# Mutations at a nanobody's interface with a PqqD family protein

The target is a PqqD family protein from Actinomycetes, and the binder is a nanobody. Residues are numbered straight along each chain as shown.

Target sequence: MSEEPTIRLRPGAVSWREAEGEVIALDLGTSDYLGVNATGAALWTRIAEGSTEAELVGVLQAQFDVSADRAAADVAAFVGDLRTRGLLET
Starting binder sequence: QVQLQESGGGLVQPGGSLRLSCAASGTISKYSPTGWYRQAPGKERELVASITGPFLFSYAESVEGRFTISRDNVKNTLYLQMNSLKPEDTAMYYCRDEDEESWGQGTQVTVSS

A model of the two together, with the target as the first chain:
Amino acid sequence: MSEEPTIRLRPGAVSWREAEGEVIALDLGTSDYLGVNATGAALWTRIAEGSTEAELVGVLQAQFDVSADRAAADVAAFVGDLRTRGLLET
Amino acid sequence: QVQLQESGGGLVQPGGSLRLSCAASGTISKYSPTGWYRQAPGKERELVASITGPFLFSYAESVEGRFTISRDNVKNTLYLQMNSLKPEDTAMYYCRDEDEESWGQGTQVTVSS
């Protein structure tokens, strides 16, 4: 039984690019520009290809030396913000 | 309740730079949206830039690429670095936690040739 939903950017929601380890994204629904710092860009690029919350937590722990509790909280907040903005597949 | 005070405004020539600061007396949570707003004479107050969560920042189209928002959680200070300033950026600038219902006095930015 799979209980890990795929977290993926919704097609047509953003136009984005990577620059110097960060992400610049244009929210195509609101015309707001979003900046994603280096830590968030590591998560963003995984989400662009499709990921799970567990995989994203692992990225923070492995690449940024973040404790498990902090990594879980930061991933939940980041994914939640993207979901609230309507940027993720449902 | 957080009390916020803006500083760093001034008179600058087009193409110049300013750095605004917003000192907070309480704790600004990195998970709560915080932002910079501005109001030019005769116009509605508008959001300029915000920190909307960990790692994520939002900018108005008119300032993208020129303005950078940041926060120093140790100092409880929110910043707005403004580069390549234009006369259209002339306004009173305010910082605000999204949950605040009142505005401070702000800091004036005037860009004139």

Every structure here is a computer model, and every verdict on binding is judged from those models, not measured in a laboratory.

1. Q: Trial 1 makes F55S/L56A/F57H, all in the binder's CDR2. F55 forms backbone hydrogen bonds with the target's N37 and packs against N37, T39, G40, L43, D74 and F78. L56 packs against D81. F57 pairs its backbone with G35 and also packs on G35 and N37. Is binding impaired by F55S/L56A/F57H?
A: Yes, badly impaired, by prediction. The model finds no dependable placement for the variant, so no new contacts can be read. The likely reason is lost nonpolar surface, since serine and alanine are small and histidine is more polar than phenylalanine. With three mutations together, none can be singled out. The start remains the running best.

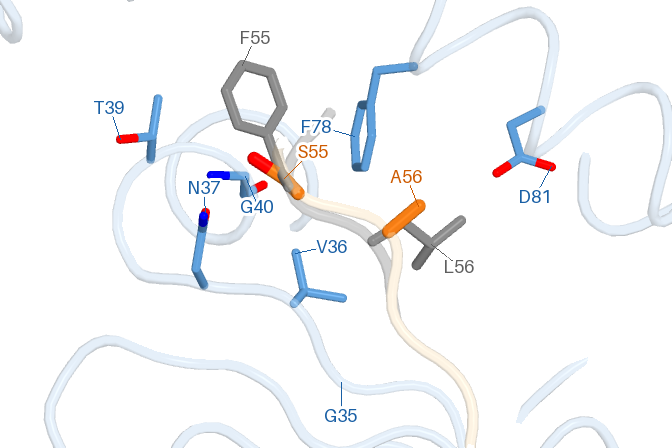
F55S and L56A laid onto the earlier design's pose, with the old side chains gray, the new ones orange and target residues including N37, F78 and D81 blue. These views use one predicted model apiece and draw its polar contacts as dashes; some don't hold up in repeat predictions, and the text doesn't count them.

2. Q: Trial 2 makes L56H/F57Q/Y59N, again in CDR2. L56 packs against the target's D81, F57 pairs with G35 and packs on G35 and N37, and Y59 forms backbone hydrogen bonds with Y33. If this variant were made, would it lose grip on the target?
A: Yes, its grip is expected to loosen greatly. Once more the model gives no trustworthy pose. All three replacements are more polar than what they replace, which probably suits this surface poorly, though their shares can't be separated. The running best is unchanged.

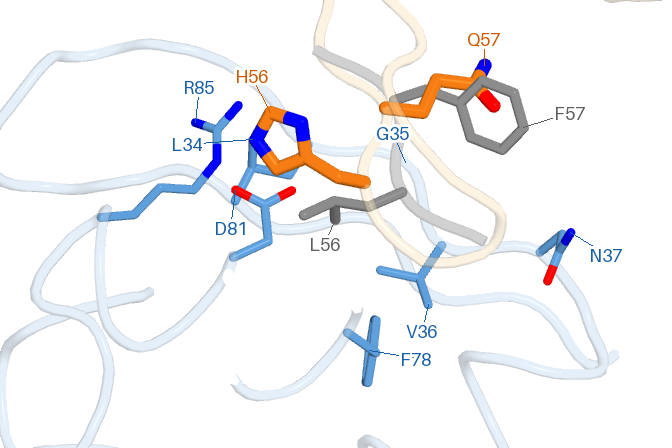
L56H and F57Q laid onto the earlier design's pose, near target residues L34, G35, N37 and D81.

3. Q: Trial 3 makes F55Q/S58M in CDR2. F55 is the broadly packed residue from trial 1, reaching from the target's N37 to F78. S58 only grazes D32, Y33, L34 and R85. Claim: the F55Q/S58M variant is a better binder than the running best. Agree or disagree?
A: Disagree; it is predicted to bind far worse, and its pose can't be relied on. Glutamine is polar and has no aromatic ring, so it probably can't replace F55's packing. S58M may contribute too. The start still stands as the running best.

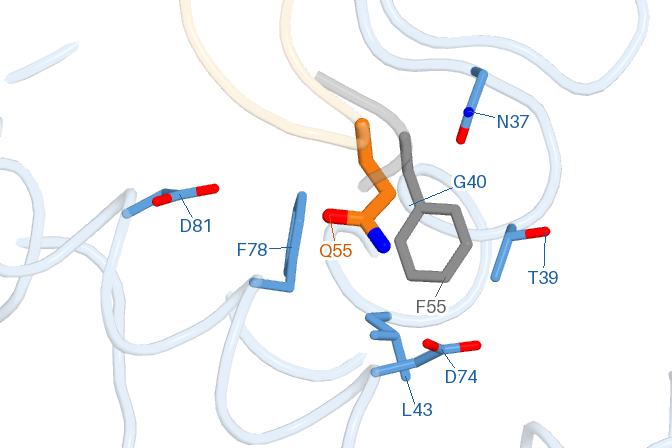
F55Q, with target residues N37, T39, G40, D74 and F78 among those drawn.

4. Q: Trial 4 makes F55W/S58V, at the same two CDR2 positions. The old contacts are those of trial 3: broad packing plus backbone pairing with the target's N37 for F55, and only light touches for S58. How does F55W/S58V change affinity for the target?
A: It probably raises it. In the model, W55 keeps the backbone pairing with N37 and packs on T39, G40, D74, A77 and F78. V58 now packs on D32, L34 and R85. Elsewhere, F57 keeps its backbone pairing with G35 but loses its packing on G35 and N37. The likely gain is extra nonpolar contact, from either mutation or both. W55 and V58 are carried forward in the new running best.

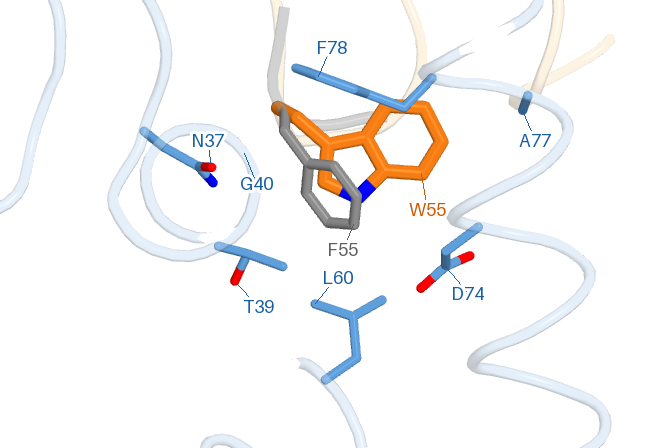
F55W, with target residues N37, T39, G40, D74, A77 and F78 among those drawn.

5. Q: Trial 5 makes P54Y/F57N/Y59F in CDR2. In the running best, each of these residues is held by its backbone: P54 hydrogen-bonds to the target's N37, F57 pairs with G35, and Y59 pairs with Y33. Is binding impaired by P54Y/F57N/Y59F?
A: Yes, the prediction is of severe impairment. The modelled pose is too uncertain to show new contacts, and the old ones don't reveal which of the three mutations does the harm. The running best stays as it was.

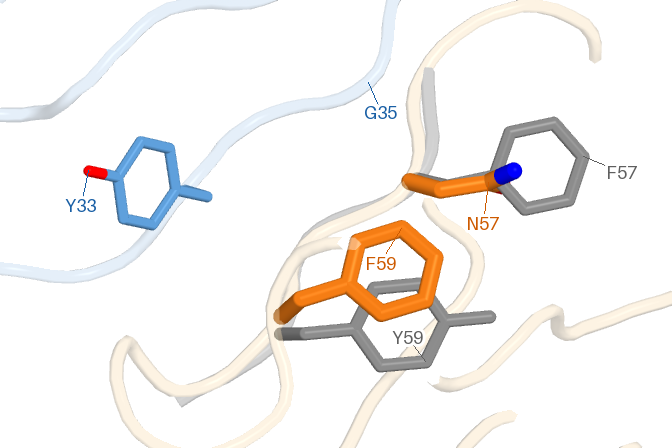
F57N and Y59F, with target residues Y33 and G35.

6. Q: Trial 6 makes L56D/Y59V in CDR2. L56 packs against the target's L34, and Y59 pairs its backbone with Y33. If this variant were made, would it lose grip on the target?
A: Yes, its grip is predicted to weaken greatly, with no reliable pose. A likely reason is that aspartate puts a charge where leucine met nonpolar L34. Y59V comes along with it, so the blame stays shared. The variant is dropped.

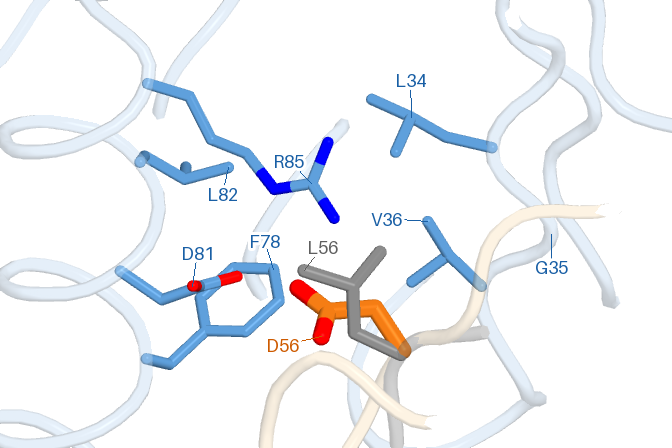
L56D, with target residues L34, V36, F78, D81 and R85 among those drawn.

7. Q: Trial 7 makes a single mutation, E100T, in CDR3. E100 has no steady contact with the target. Claim: the E100T variant is a better binder than the running best. Agree or disagree?
A: Agree, it is predicted to bind better. T100 doesn't reach the target either. The one gain listed is elsewhere, where the binder's Y31 now packs on the target's A73. The contacts don't really explain the improvement, but the mutation acts alone, so the credit is its own. T100 joins the running best.

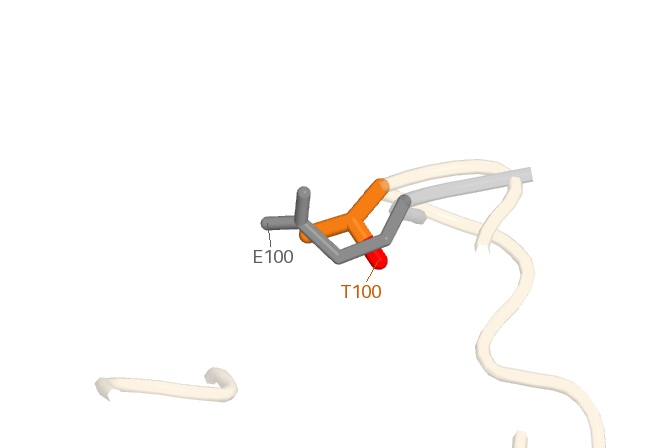
E100T, with no target residue close enough to be drawn.

8. Q: Trial 8 makes P54L/L56E in CDR2. P54 gives a backbone hydrogen bond to the target's N37, and L56 packs on L34 and D81. How does P54L/L56E change affinity for the target?
A: It probably lowers it a great deal, and the model can't place the variant with confidence. Glutamate would bring a negative charge near negatively charged D81, a plausible source of repulsion. P54L may matter as well. The running best is kept.

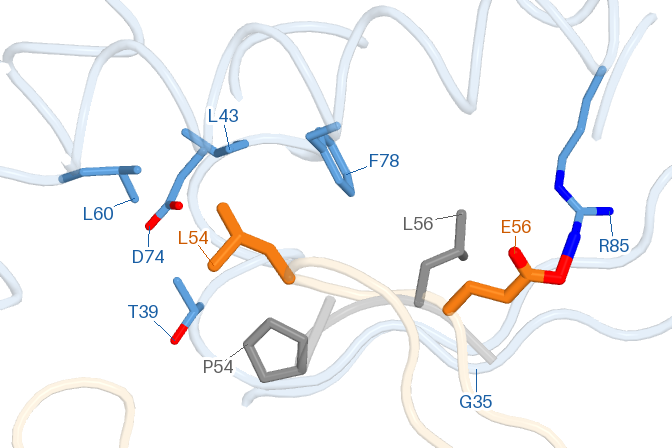
L56E and P54L, with target residues G35, T39, D74, F78 and R85 among those drawn.

9. Q: Trial 9 makes T52A/F57M in CDR2. T52 hydrogen-bonds to the target's D81 and packs on it, while F57 pairs its backbone with G35. Is binding impaired by T52A/F57M?
A: Yes, strongly, by prediction. A52 makes only slight contact with D81 and R85, while M57 keeps the backbone pairing. W55 gains packing on N37 and L43, and V58 on L34, but Y31 loses its hydrogen bond to D74 and its packing on A73. Those losses may outweigh the gains. The running best stays put.

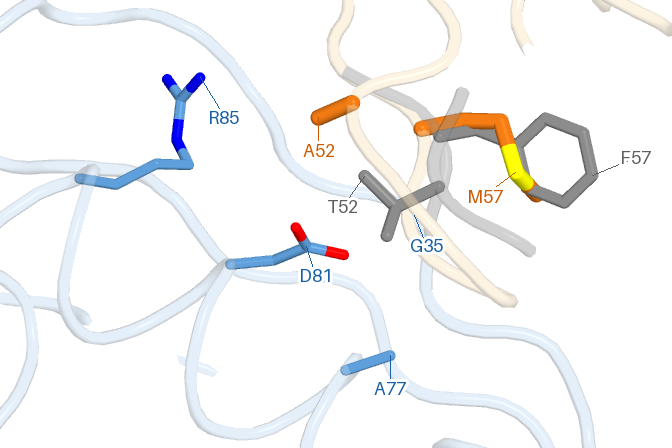
F57M and T52A, with target residues G35, A77, D81 and R85.

10. Q: Trial 10 makes P54W alone, in CDR2. P54's contact is its backbone hydrogen bond to the target's N37. If the P54W variant were made, would it lose grip on the target?
A: Yes, its grip is predicted to loosen greatly. Yet W54 keeps that hydrogen bond, adds another to D74, and packs on T39 and D74. More contacts, then, but a much poorer verdict, and the contacts don't say why. P54 stays in the running best.

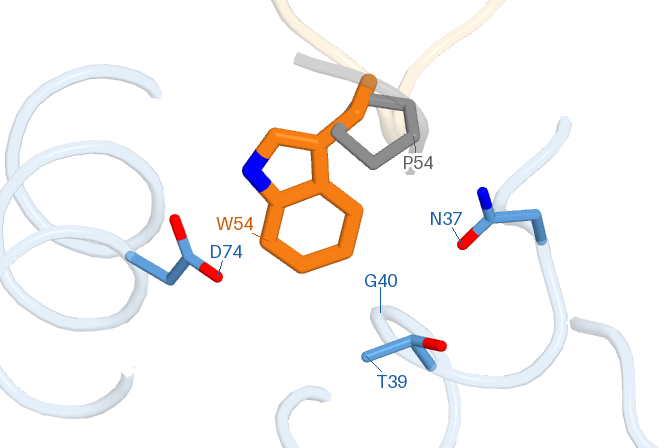
P54W, with target residues N37, T39, G40 and D74.

11. Q: Trial 11 makes P33T/T52A/P54W. P33, in CDR1, barely meets the target's D81. T52 hydrogen-bonds to D81 and packs on it, and P54 has its backbone hydrogen bond to N37. Claim: this variant is a better binder than the running best. Agree or disagree?
A: Agree, the prediction is that it binds better. W54 keeps the N37 hydrogen bond and packs on D74, A52 still packs on D81, and T33 touches D81 as lightly as P33 did. W55 gains a hydrogen bond to D81, and V58 gains packing on L34. Since P54W fares far worse alone, its companions matter; perhaps the smaller A52 helps accommodate the bulky tryptophan. T33, A52 and W54 all enter the running best.

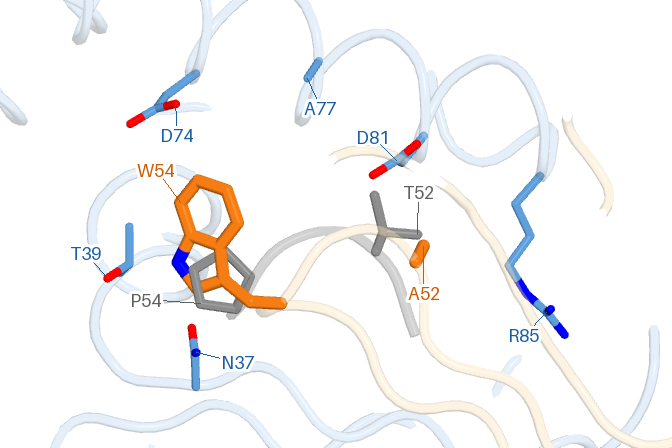
P54W and T52A, with target residues N37, D74, A77, D81 and R85 among those drawn.

12. Q: Trial 12 makes F57N/V58R in CDR2. F57 pairs its backbone with the target's G35, and V58 packs on D32, L34 and R85. How does F57N/V58R change affinity for the target?
A: It probably lowers it sharply. N57 keeps the pairing with G35. R58 forms a salt bridge with D32, but it also sits near R85, where two positive charges should repel. Packing by A52 on D81 and by L56 on L34 disappears. F57N may share the blame, and the running best holds.

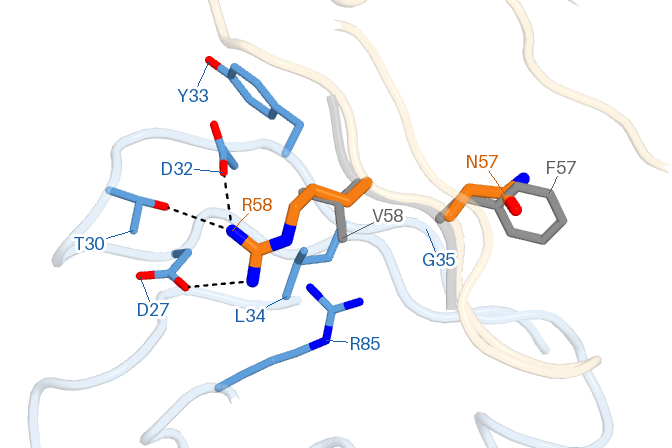
V58R and F57N, with target residues D32, L34, G35 and R85 among those drawn.

13. Q: Trial 13 makes W54F/V58G/Y59L in CDR2. W54 packs on the target's D74 and hydrogen-bonds through its backbone to N37. V58 packs on D32, L34 and R85, and Y59 pairs with Y33. Is binding impaired by W54F/V58G/Y59L?
A: Yes, heavily, according to the model, which offers no pose worth reading. Glycine has no side chain to replace valine's packing, a likely part of the loss, but the other two mutations can't be cleared. Nothing is carried forward.

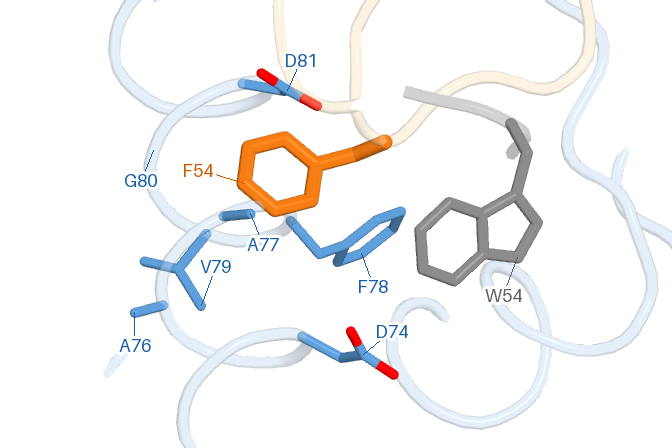
W54F laid onto the earlier design's pose, with target residues D74, A77, F78 and D81 among those drawn.

14. Q: Trial 14 makes T33S/L56I, one mutation in CDR1 and one in CDR2. T33 lightly touches the target's D81, and L56 packs on L34. If this variant were made, would it lose grip on the target?
A: No, its grip is predicted to stay about the same. S33 touches D81 just as lightly, and I56 packs on L34, V36 and F78. Both swaps are conservative: serine and threonine each carry a hydroxyl, and isoleucine is as nonpolar as leucine. With no clear gain, the running best keeps T33 and L56.

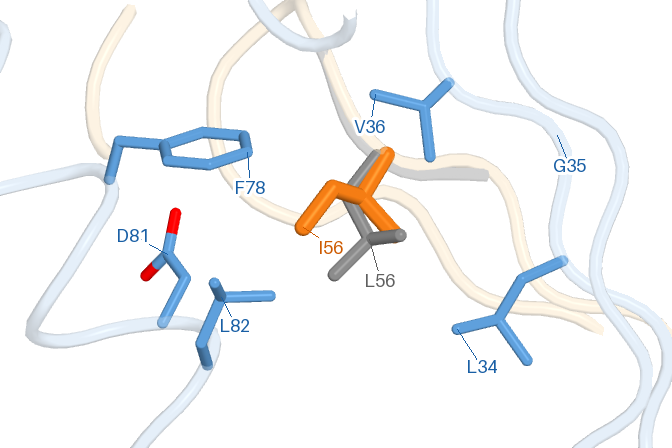
L56I, with target residues L34, V36, F78 and D81 among those drawn.

15. Q: Trial 15 makes Y31W/V58F. Y31, in CDR1, packs on the target's A73, D74 and A77 and hydrogen-bonds to D74. V58, in CDR2, packs on D32, L34 and R85. Claim: the Y31W/V58F variant is a better binder than the running best. Agree or disagree?
A: Disagree; it is predicted to bind far worse. W31 keeps the hydrogen bond to D74 but now packs on R70 instead of the two alanines. F58 keeps L34 and R85 but loses D32. The larger rings probably fit less well here, though the two effects can't be split. The running best remains.

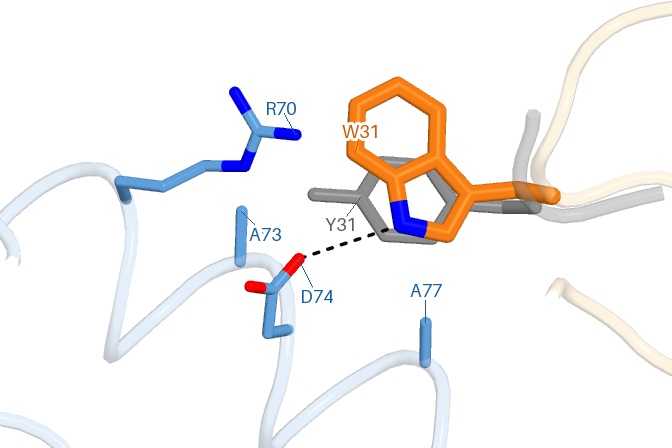
Y31W, with target residues R70, A73, D74 and A77.

16. Q: Trial 16 makes G53F alone, in CDR2. G53 barely meets the target's D81. How does G53F change affinity for the target?
A: It probably lowers it substantially. F53 does pack on A77 and D81, but A52 loses its packing on D81, and W55 loses both its packing on A77 and its hydrogen bond to D81. The bulky ring seems to displace better contacts. G53 stays.

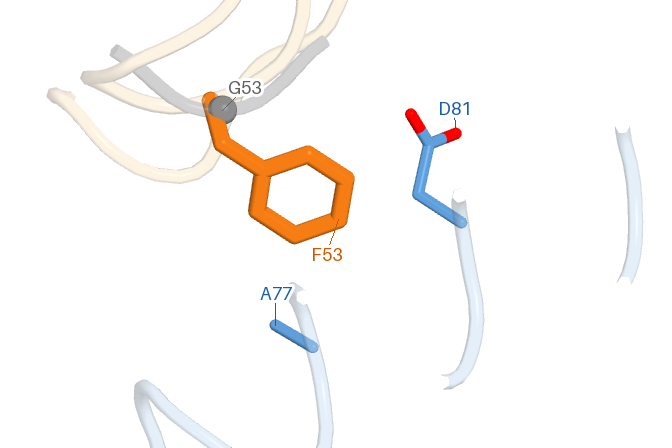
G53F, with target residues A77 and D81.

17. Q: Trial 17 makes A52P/F57W in CDR2. A52 packs on the target's D81, and F57 pairs its backbone with G35. Is binding impaired by A52P/F57W?
A: Yes, the predicted impairment is large, and the pose is unreliable. Proline's rigid ring and tryptophan's added bulk are both possible causes, and this trial can't choose between them. The running best is unchanged.

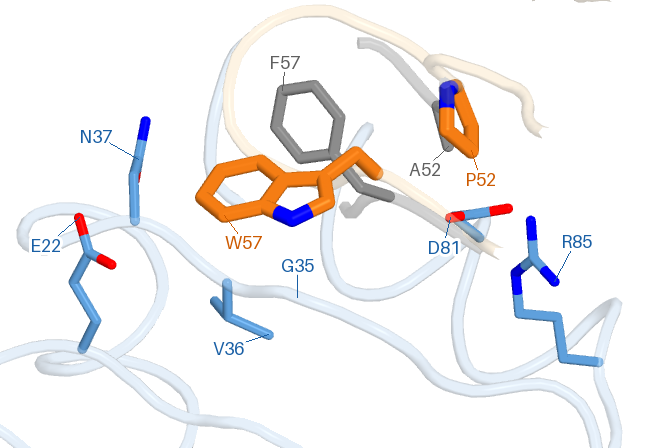
F57W and A52P, with target residues G35, N37, D81 and R85 among those drawn.

The overall best is therefore the design from trial 11, carrying P33T/T52A/P54W/F55W/S58V/E100T. It is predicted to bind far better than the start, with a confidently modelled interface.

Final binder sequence: QVQLQESGGGLVQPGGSLRLSCAASGTISKYSTTGWYRQAPGKERELVASIAGWWLFVYAESVEGRFTISRDNVKNTLYLQMNSLKPEDTAMYYCRDEDTESWGQGTQVTVSS

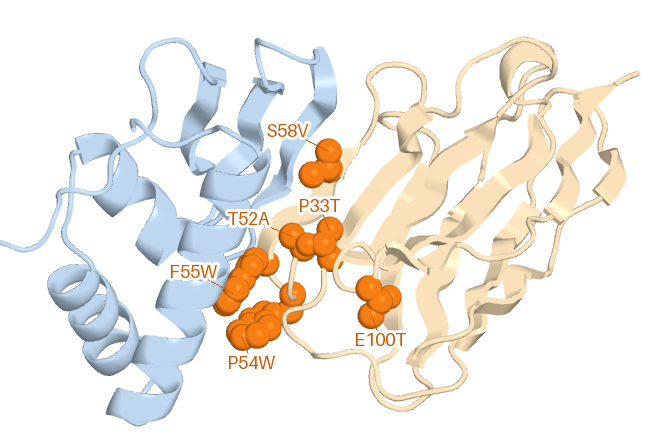
The whole final complex, target pale blue and binder pale orange, with the side chains that differ from the start as orange spheres.

What does this target want from a binder? The predictions favor a CDR2 that pairs its backbone with the target's strand and the loop residue N37 while setting nonpolar side chains against the surface. Position 55 calls for a large aromatic: tryptophan appears in a gain, while serine and glutamine appear only in heavy losses. Position 56 wants leucine or isoleucine; alanine, histidine and acidic residues all sit in failed variants. At 58, valine is the best seen, and methionine, arginine, glycine and phenylalanine all accompany losses.

F57 and Y59 are best left alone, since every variant that changes them fares far worse, although always with other mutations present. N57 and M57 can keep the pairing with G35 and still lose, so backbone pairing alone isn't enough. Y31 also looks worth keeping for its contacts with D74 and the nearby alanines.

Position 54 depends on context: tryptophan fails alone but succeeds alongside T33 and A52. Position 53 should stay glycine, a lesson that rests on a single mutation. E100T helps by itself, for reasons the contacts don't show. Above all, avoid polar or acidic residues at 55 and 56, and don't count a new contact as a gain until its cost to neighboring contacts is known.